# Mutating a nanobody against a GatB/YqeY domain protein

An arginine stands on a helix of the GatB/YqeY domain-containing protein from Anaerolineae, offering a binder both a positive charge and a long stalk to lean on. Around it, methionine and leucine form a hydrophobic patch bordered by charged residues. The structures and binding effects described here are predictions, not measurements.

Target sequence: MNTQTQEPIRERLKIGLKAAMKARQHEVVSVLRSALSAIDNAEAVPLDASMVAVVGRLNEVARKELSEEQMRAIVQTEVDALKSSIADYQTLGKAEEAEQLQTQWEALNQYLF

Starting nanobody: EVQLVESGGGLVQAGDSLRLSCTASGRTISNKDVAWFRQAPGKEREFVSVILVRLDVADYADSVRGRFSISADSAKNTVYLQMNSLKPEDTAVYYCAVLRDKNVPYLDGRENYGHWGQGTQVTVSS

The two are predicted to dock like this:
């Protein structure tokens, strides 16, 4: 996995998600879905009364496209949250729960290199 | 508050194709995850296919992979299941459903879905 030569991180995450679904790696599916959803939510234009619907092309508001750097920052935030949760569970002596989160952290973190 | 209605079922011969529709009302499906399940007589409801509509990512049960294709048309608030090369063992009532919570561990677990439609019968004769 690498960011310098090819697909944006979003596309690489989607490819990984499809592979995890076929392999029935449920915890990996969960974390990759979460990361992709966070990217998608960041691109959404917030709805309010002044921005509802394109009616007769009157309001052609484009979605905010995220740069690769912005998408990577969102993924980094998800990775950091996992790391913090792992530390919390380890402090509480909940080693099994921490190990499950470790699997998710490894699966997601690889996309940042 | 979302209601799903399946349509497009019928009686066909082995080898035929059929397209099912799952039309939603009450809420848009553009940010929903929608699945097809099927239930043959005397069997439990089993997973067929799922589409993560916003992400445009799909998956299939092994028994239908390569023969069935799931897609969504958000403008029509509809999910389609294109079923090709139909076999007698595809005979079932087909249901669509919406994933209740995006933080579920399994996408193929029927217990994670709600807002089930009424179902549409597909019968494949040999």
């Amino acid at each position: 996995m690498n960011t310098q030569t090819q697909e944006p991180i979003r596309e690489r995450l989607k490819i990984g998600l499809k592979a995890a679904m076929k392999a029935r790696q449920h915890e990996v599916v969960s974390v990759l879905r979460s990361a992709l959803s966070a990217i998608d939510n960041a691109e959404a234009v917030p709805l309010d009364a002044s921005m509802v619907a394109v009616v007769g092309r009157l309001n052609e508001v484009a979605r905010k496209e995220l740069s690769e750097e912005q998408m990577r920052a969102i993924v980094q935030t998800e990775v950091d949250a996992l790391k913090s949760s792992i530390a919390d569970y380890q402090t509480l002596g909940k080693a099994e729960e921490a190990e499950q989160l470790q699997t998710q952290w490894e699966a997601l973190n690889q996309y940042l290199f | 508050e979302v209601q799903l209605v399946e349509s497009g079922g019928g009686l066909v011969q082995a080898g035929d194709s059929l397209r099912l529709s799952c039309t939603a009302s009450g809420r848009t499906i553009s940010n929903k995850d929608v699945a097809w399940f099927r239930q043959a007589p005397g069997k439990e409801r089993e997973f067929v296919s799922v589409i993560l509509v916003r992400l445009d990512v799909a998956d299939y049960a092994d028994s239908v992979r390569g023969r069935f294709s799931i897609s969504a048309d958000s403008a029509k608030n509809t999910v389609y299941l294109q079923m090709n090369s139909l076999k007698p063992e595809d005979t079932a009532v087909y249901y669509c459903a919406v994933l209740r919570d995006k933080n579920v561990p399994y996408l193929d677990g029927r217990e994670n879905y709600g807002h089930w439609g009424q179902g549409t019968q597909v019968t494949v004769s040999s």

Numbering runs sequentially along each chain, not by an antibody scheme. Initially, the nanobody's D33 forms a salt bridge with that arginine, the target's R33, while its CDR2 loop covers the target's L17, M21 and L36. Each mutant is compared with the reference, the best design so far.

## R110K

R110K, in CDR3, makes the nanobody more likely to bind, by the model, and this mutant becomes the reference. Neither the arginine nor the lysine touches the target steadily, so contacts do not explain the gain.

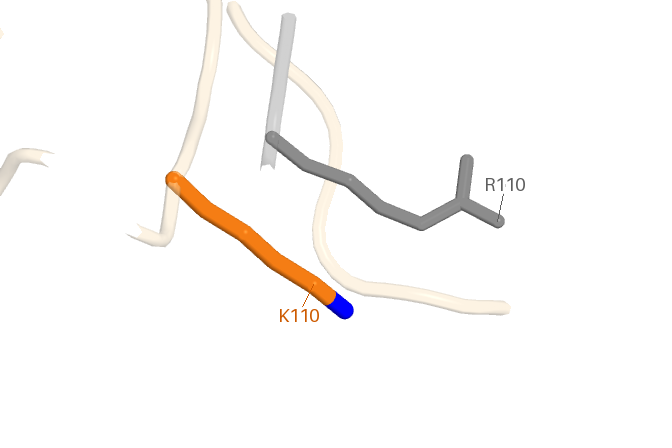
R110K, with no target residue near enough to draw; close-ups show old side chains in gray, new ones in orange and target residues in blue. Throughout, dashed lines are the polar contacts of just the one model drawn; a bond that most other predictions lack is treated as absent in the text.

## L107F

With L107F in CDR3, predicted binding becomes more likely, and the mutation is kept. Leucine lay against the target's R33, whereas phenylalanine rests on its R24, a loop residue. A flat ring may suit arginine's flat, charged end. Other contacts shift too: the nanobody's L55 and K102 now lean on the target's R33, and its D62 loses a salt bridge to the target's R24.

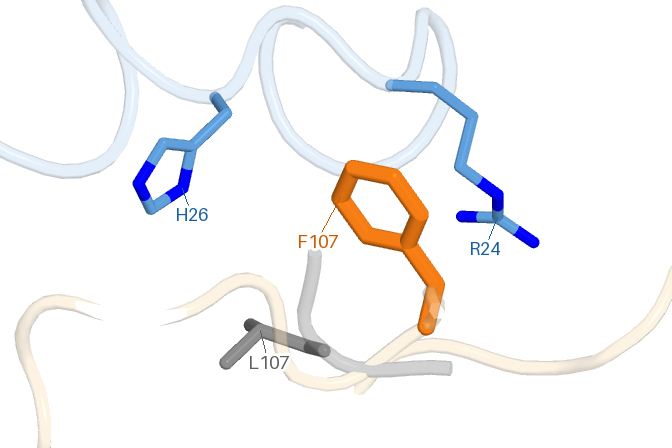
L107F beside the target's R24 and H26, with the old binder overlaid on the new pose.

## L55Y/D59R/Y106F

The model rates L55Y/D59R/Y106F far less likely to bind, so the reference stays. In the reference, CDR2's L55 touches the target's R33 and L36, D59 pairs with the target's R24, and CDR3's Y106 hydrogen-bonds to the backbone of the target's M21. The mutant docks differently, near the target's A42, Q70 and A73. Reversing a charge opposite R24 and removing a hydroxyl are plausible costs, but neither is isolated.

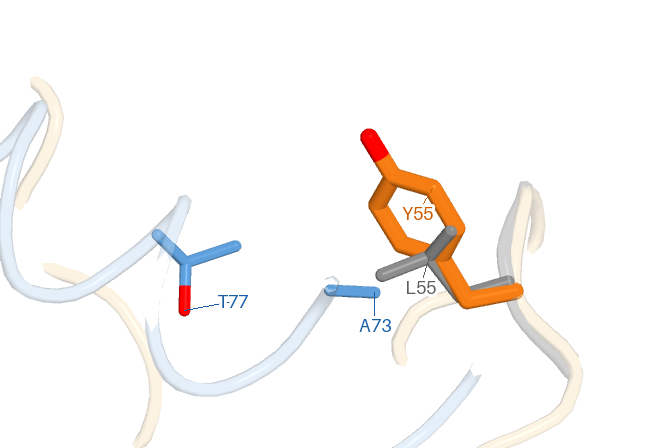
L55Y near the target's A73 and T77, with the old binder overlaid on the new pose.

## L52Q/R54H/F107E

L52Q/R54H/F107E is much less likely to bind in the prediction and is dropped. The model cannot place it reliably. In CDR2, L52 had covered the target's M21 and R33, and R54 had paired with its D40. Losing that salt bridge while making positions 52 and 107 polar may remove too much at once.

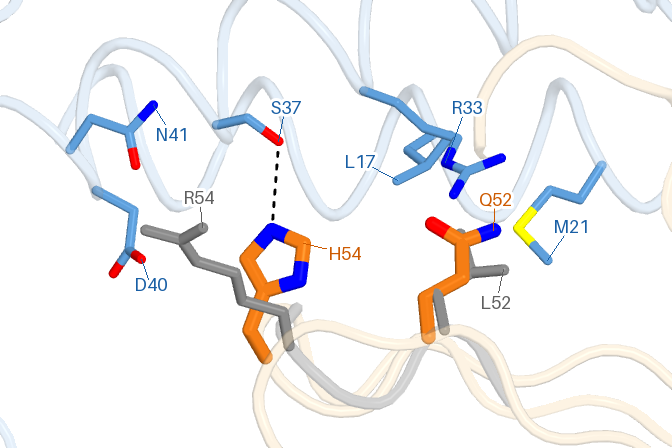
L52Q and R54H with the target's M21, R33 and D40.

## Y106V

Y106V leaves the modelled chance of binding about the same and is not kept. Tyrosine rested on the target's M21 and hydrogen-bonded to its backbone, while valine only brushes the target's M21 and R33. The ring and its hydroxyl appear dispensable.

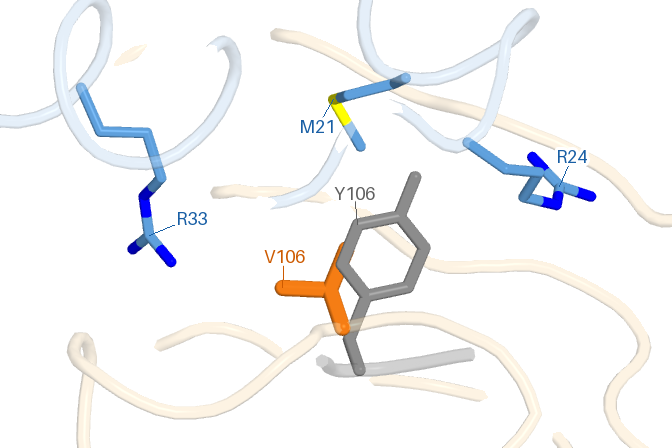
Y106V with the target's M21, R24 and R33.

## K32L

After K32L in CDR1, the nanobody is about as likely to bind, by the model, so the reference holds. Neither side chain makes a lasting target contact. The nanobody's L55 slips off the target's R33 without evident cost.

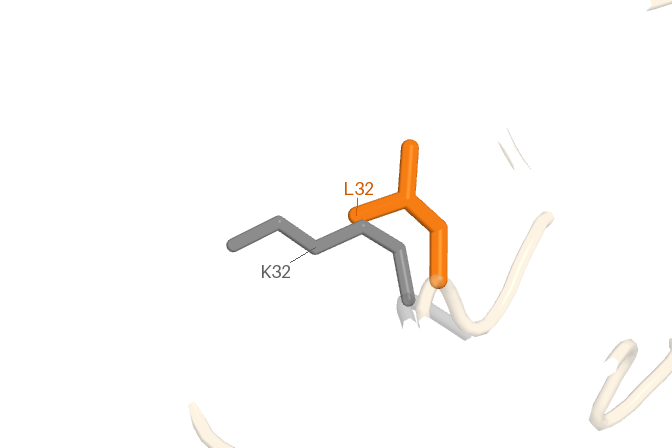
K32L, with no target residue close enough to show.

## L55K

L55K makes binding far less likely in the model and is discarded. No dependable pose remains. Leucine had rested on the target's L36 and R33, with its backbone hydrogen-bonded to the target's K14. Lysine probably fails because it brings positive charge to a greasy spot already flanked by positive residues.

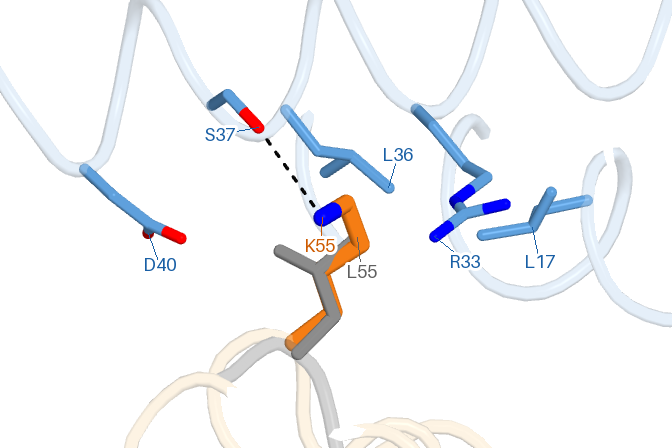
L55K with the target's L17, R33 and L36.

## V57P/P105T/Y106P/F107Y

For V57P/P105T/Y106P/F107Y, the predicted likelihood of binding falls sharply, and the reference stands. The docking becomes uncertain. CDR2's V57 had touched the target's L17, K18 and M21, while the CDR3 residues met its H26, M21 and R24. Proline restricts the backbone, so moving and adding prolines could distort both loops, though no single mutation can be blamed.

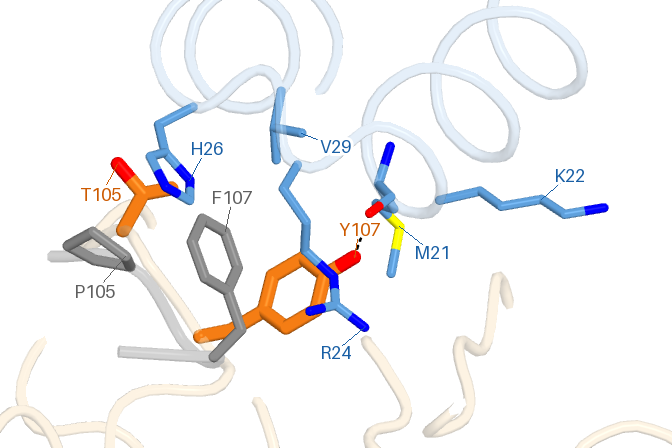
F107Y and P105T near the target's M21, R24 and H26.

## D33Y/R54S/A58M

D33Y/R54S/A58M comes out far less likely to bind, by the model, and is set aside. It finds no convincing pose. The mutations remove the nanobody's salt bridges to the target's R33 and D40, and enlarge a CDR2 alanine that grazed the target's M21. Leaving R33 without its acidic partner is one possible cause.

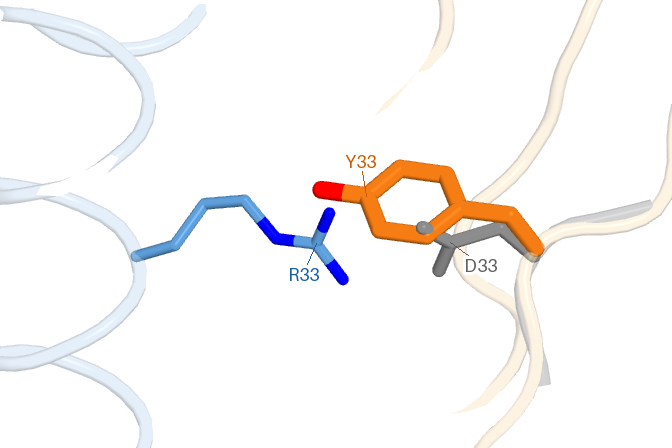
D33Y opposite the target's R33, with the mutant overlaid on the earlier design's pose.

## P105V

P105V, in CDR3, is predicted to be about as likely to bind and is not adopted. Proline touched the target's H26, and valine reaches its V29 and S30 as well. Meanwhile, the nanobody's L55 and K102 leave the target's R33, and F107 meets it. Contacts seem to be redistributed without net benefit.

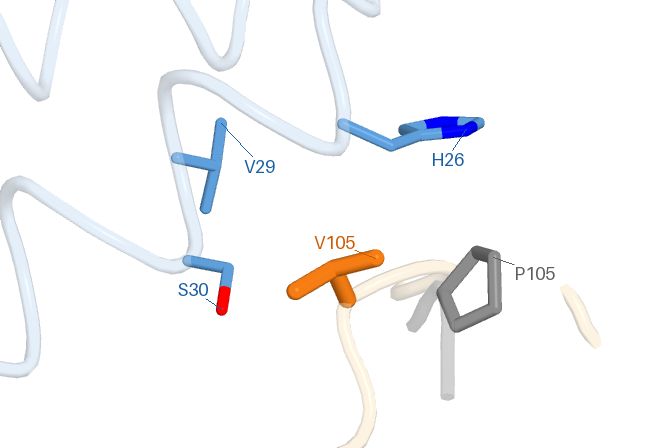
P105V with the target's H26, V29 and S30.

## R54Y

The model finds R54Y less likely to bind, so arginine stays. It forms a salt bridge with the target's D40 and a hydrogen bond with its N41. Tyrosine still hydrogen-bonds to D40 and lies against it, but a bulky neutral ring may fit this polar edge poorly.

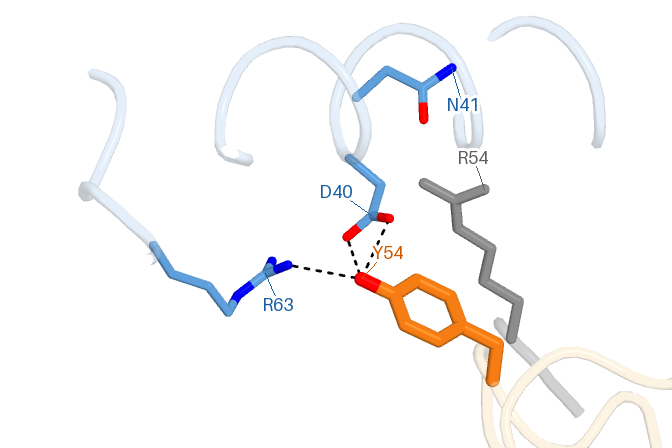
R54Y with the target's D40, N41 and R63.

## K102P

With K102P in CDR3, the computed chance of binding hardly moves, and the reference is unchanged. Lysine leaned on the target's R33, bringing like charges together, whereas proline scarcely reaches it. Relieved repulsion may offset lost packing.

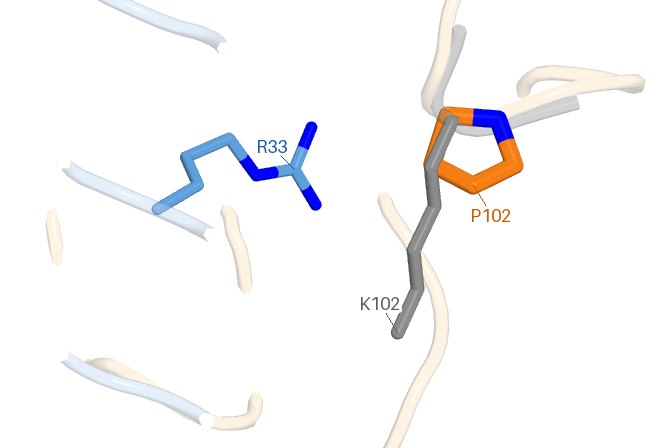
K102P beside the target's R33.

## L55F

L55F is roughly as likely to bind as the reference, by the model, and does not replace it. Phenylalanine preserves the backbone hydrogen bond to the target's K14 and the contact with its L36, trading its R33 for S37. Unlike lysine, it keeps the position hydrophobic, which may be why it is tolerated.

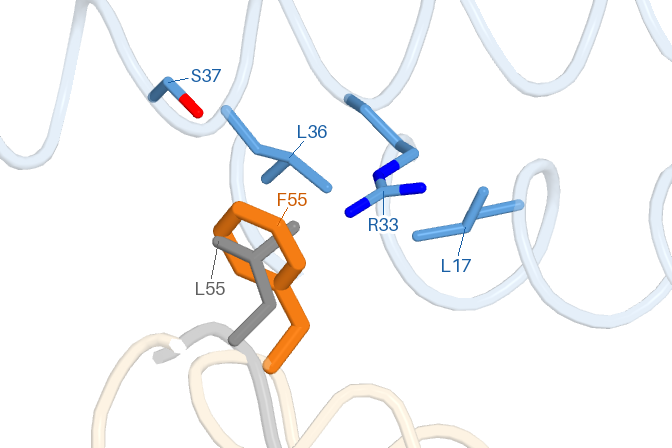
L55F with the target's R33, L36 and S37.

## V50F

V50F, in CDR2, lowers the predicted likelihood of binding and is rejected. Valine skimmed the target's M21, and phenylalanine presses against it. New backbone hydrogen bonds appear, but the nanobody's L55, V57 and R65 lose contact with the target's R33, L17 and K22, respectively. The larger ring may pry its neighbors away.

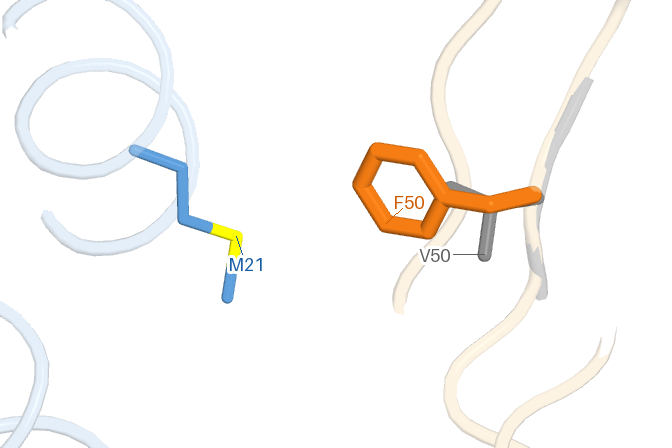
V50F against the target's M21, with the old binder overlaid on the new pose.

## R54A/K102P/Y106V

R54A/K102P/Y106V is more likely to bind, by the model, and becomes the reference. All three new side chains touch only lightly: alanine at the target's D40, proline at its R33, and valine at its M21 and R33. The salt bridge to D40 is gone, so it is not essential here, and the like-charge pairing with R33 goes too. K102P and Y106V each changed little alone, but R54A is never tested singly, so the gain belongs to the combination.

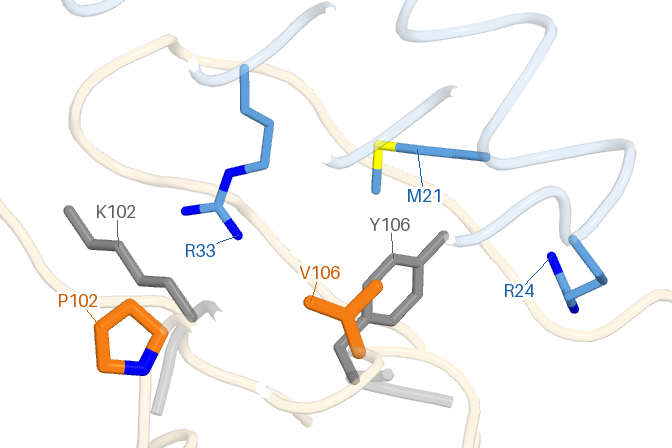
Y106V and K102P near the target's M21, R24 and R33.

## L52E/A54I/P102K

Binding becomes far less likely in the model with L52E/A54I/P102K, which is not kept. No trustworthy pose emerges. Glutamate replaces a leucine covering the target's M21 and R33, isoleucine adds bulk near its D40, and lysine returns to the position that faced R33. Burying a charge against methionine could be costly, although position 52 is never changed alone.

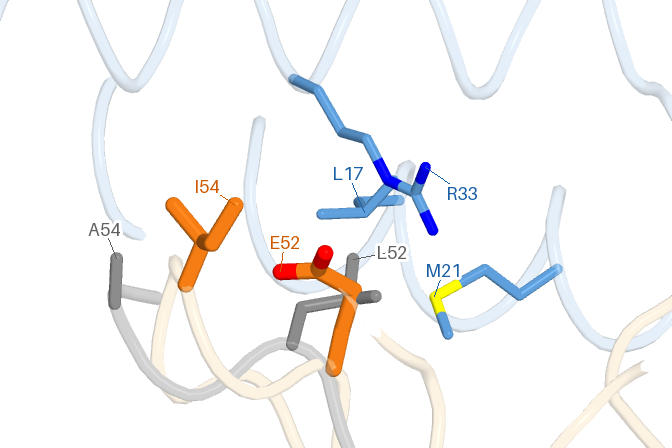
L52E and A54I with the target's L17, M21 and R33.

## V50A/A58Q/P102N

V50A/A58Q/P102N is predicted to be much less likely to bind, leaving the reference in place. The old residues lightly touched the target's M21 or R33, and their replacements make no stable contact. The nanobody also loses L55's hydrogen bond to the target's K14 and F107's contact with its R24. These peripheral residues may help position the loops.

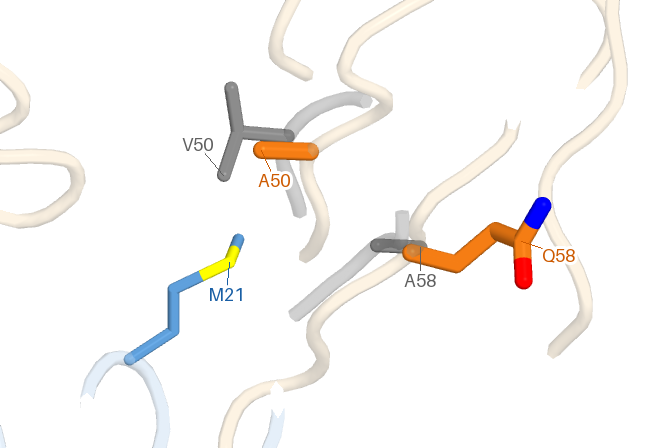
A58Q and V50A near the target's M21.

## T28S/K32L/L99K/N112D

The model makes T28S/K32L/L99K/N112D more likely to bind, and these mutations are carried forward. None of these CDR1 and CDR3 positions contacts the target steadily, before or after. Elsewhere, the nanobody's V106 settles on the target's H26, and F107 leaves the target's V29. An indirect effect on loop shape is possible, but the contacts give no clear explanation.

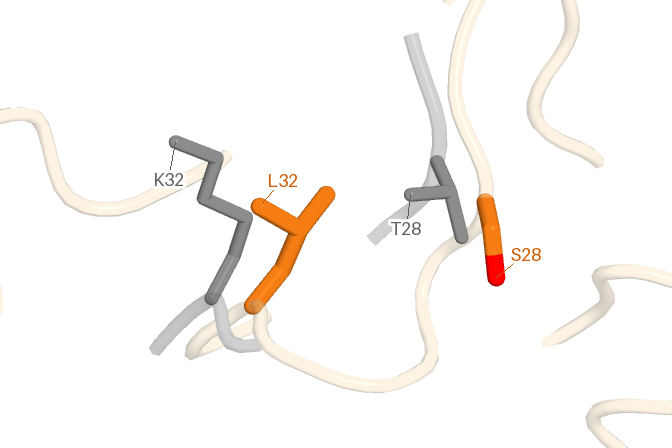
T28S and K32L, with no target residue within drawing range.

## The resulting nanobody

The best design carries T28S/K32L/R54A/L99K/K102P/Y106V/L107F/R110K/N112D. By the model, it is far more likely to bind than the starting nanobody, and its interface is confidently predicted.

Final sequence: EVQLVESGGGLVQAGDSLRLSCTASGRSISNLDVAWFRQAPGKEREFVSVILVALDVADYADSVRGRFSISADSAKNTVYLQMNSLKPEDTAVYYCAVKRDPNVPVFDGKEDYGHWGQGTQVTVSS

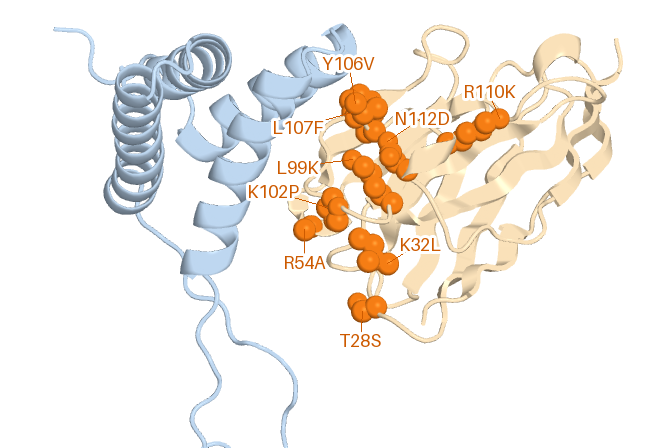
The final complex, with the target in pale blue, the binder in pale orange and side chains that differ from the start as orange spheres.

## What this target wants

The predictions favor a hydrophobic CDR2 face, with the binder's L52, L55 and V57 covering the target's L17, M21, L36 and the stalk of R33. Binder position 55 accepts leucine or phenylalanine, its backbone hydrogen-bonding to the target's K14.

They also favor acidic partners for the target's arginines: binder D33 for R33, and D59 and D108 for R24. An aromatic residue at binder position 107 lies against the target's R24 and M21. Modest nonpolar side chains suffice at binder positions 105 and 106, by the target's H26, and alanine can serve at 54, at least alongside P102 and V106.

In the binder, avoid lysine at 55 and bulky rings at 50 or 54. Be wary of polar residues at 52, removing the acids at 33 or 59, and new prolines at 57 or 106, though these fared badly only in combination.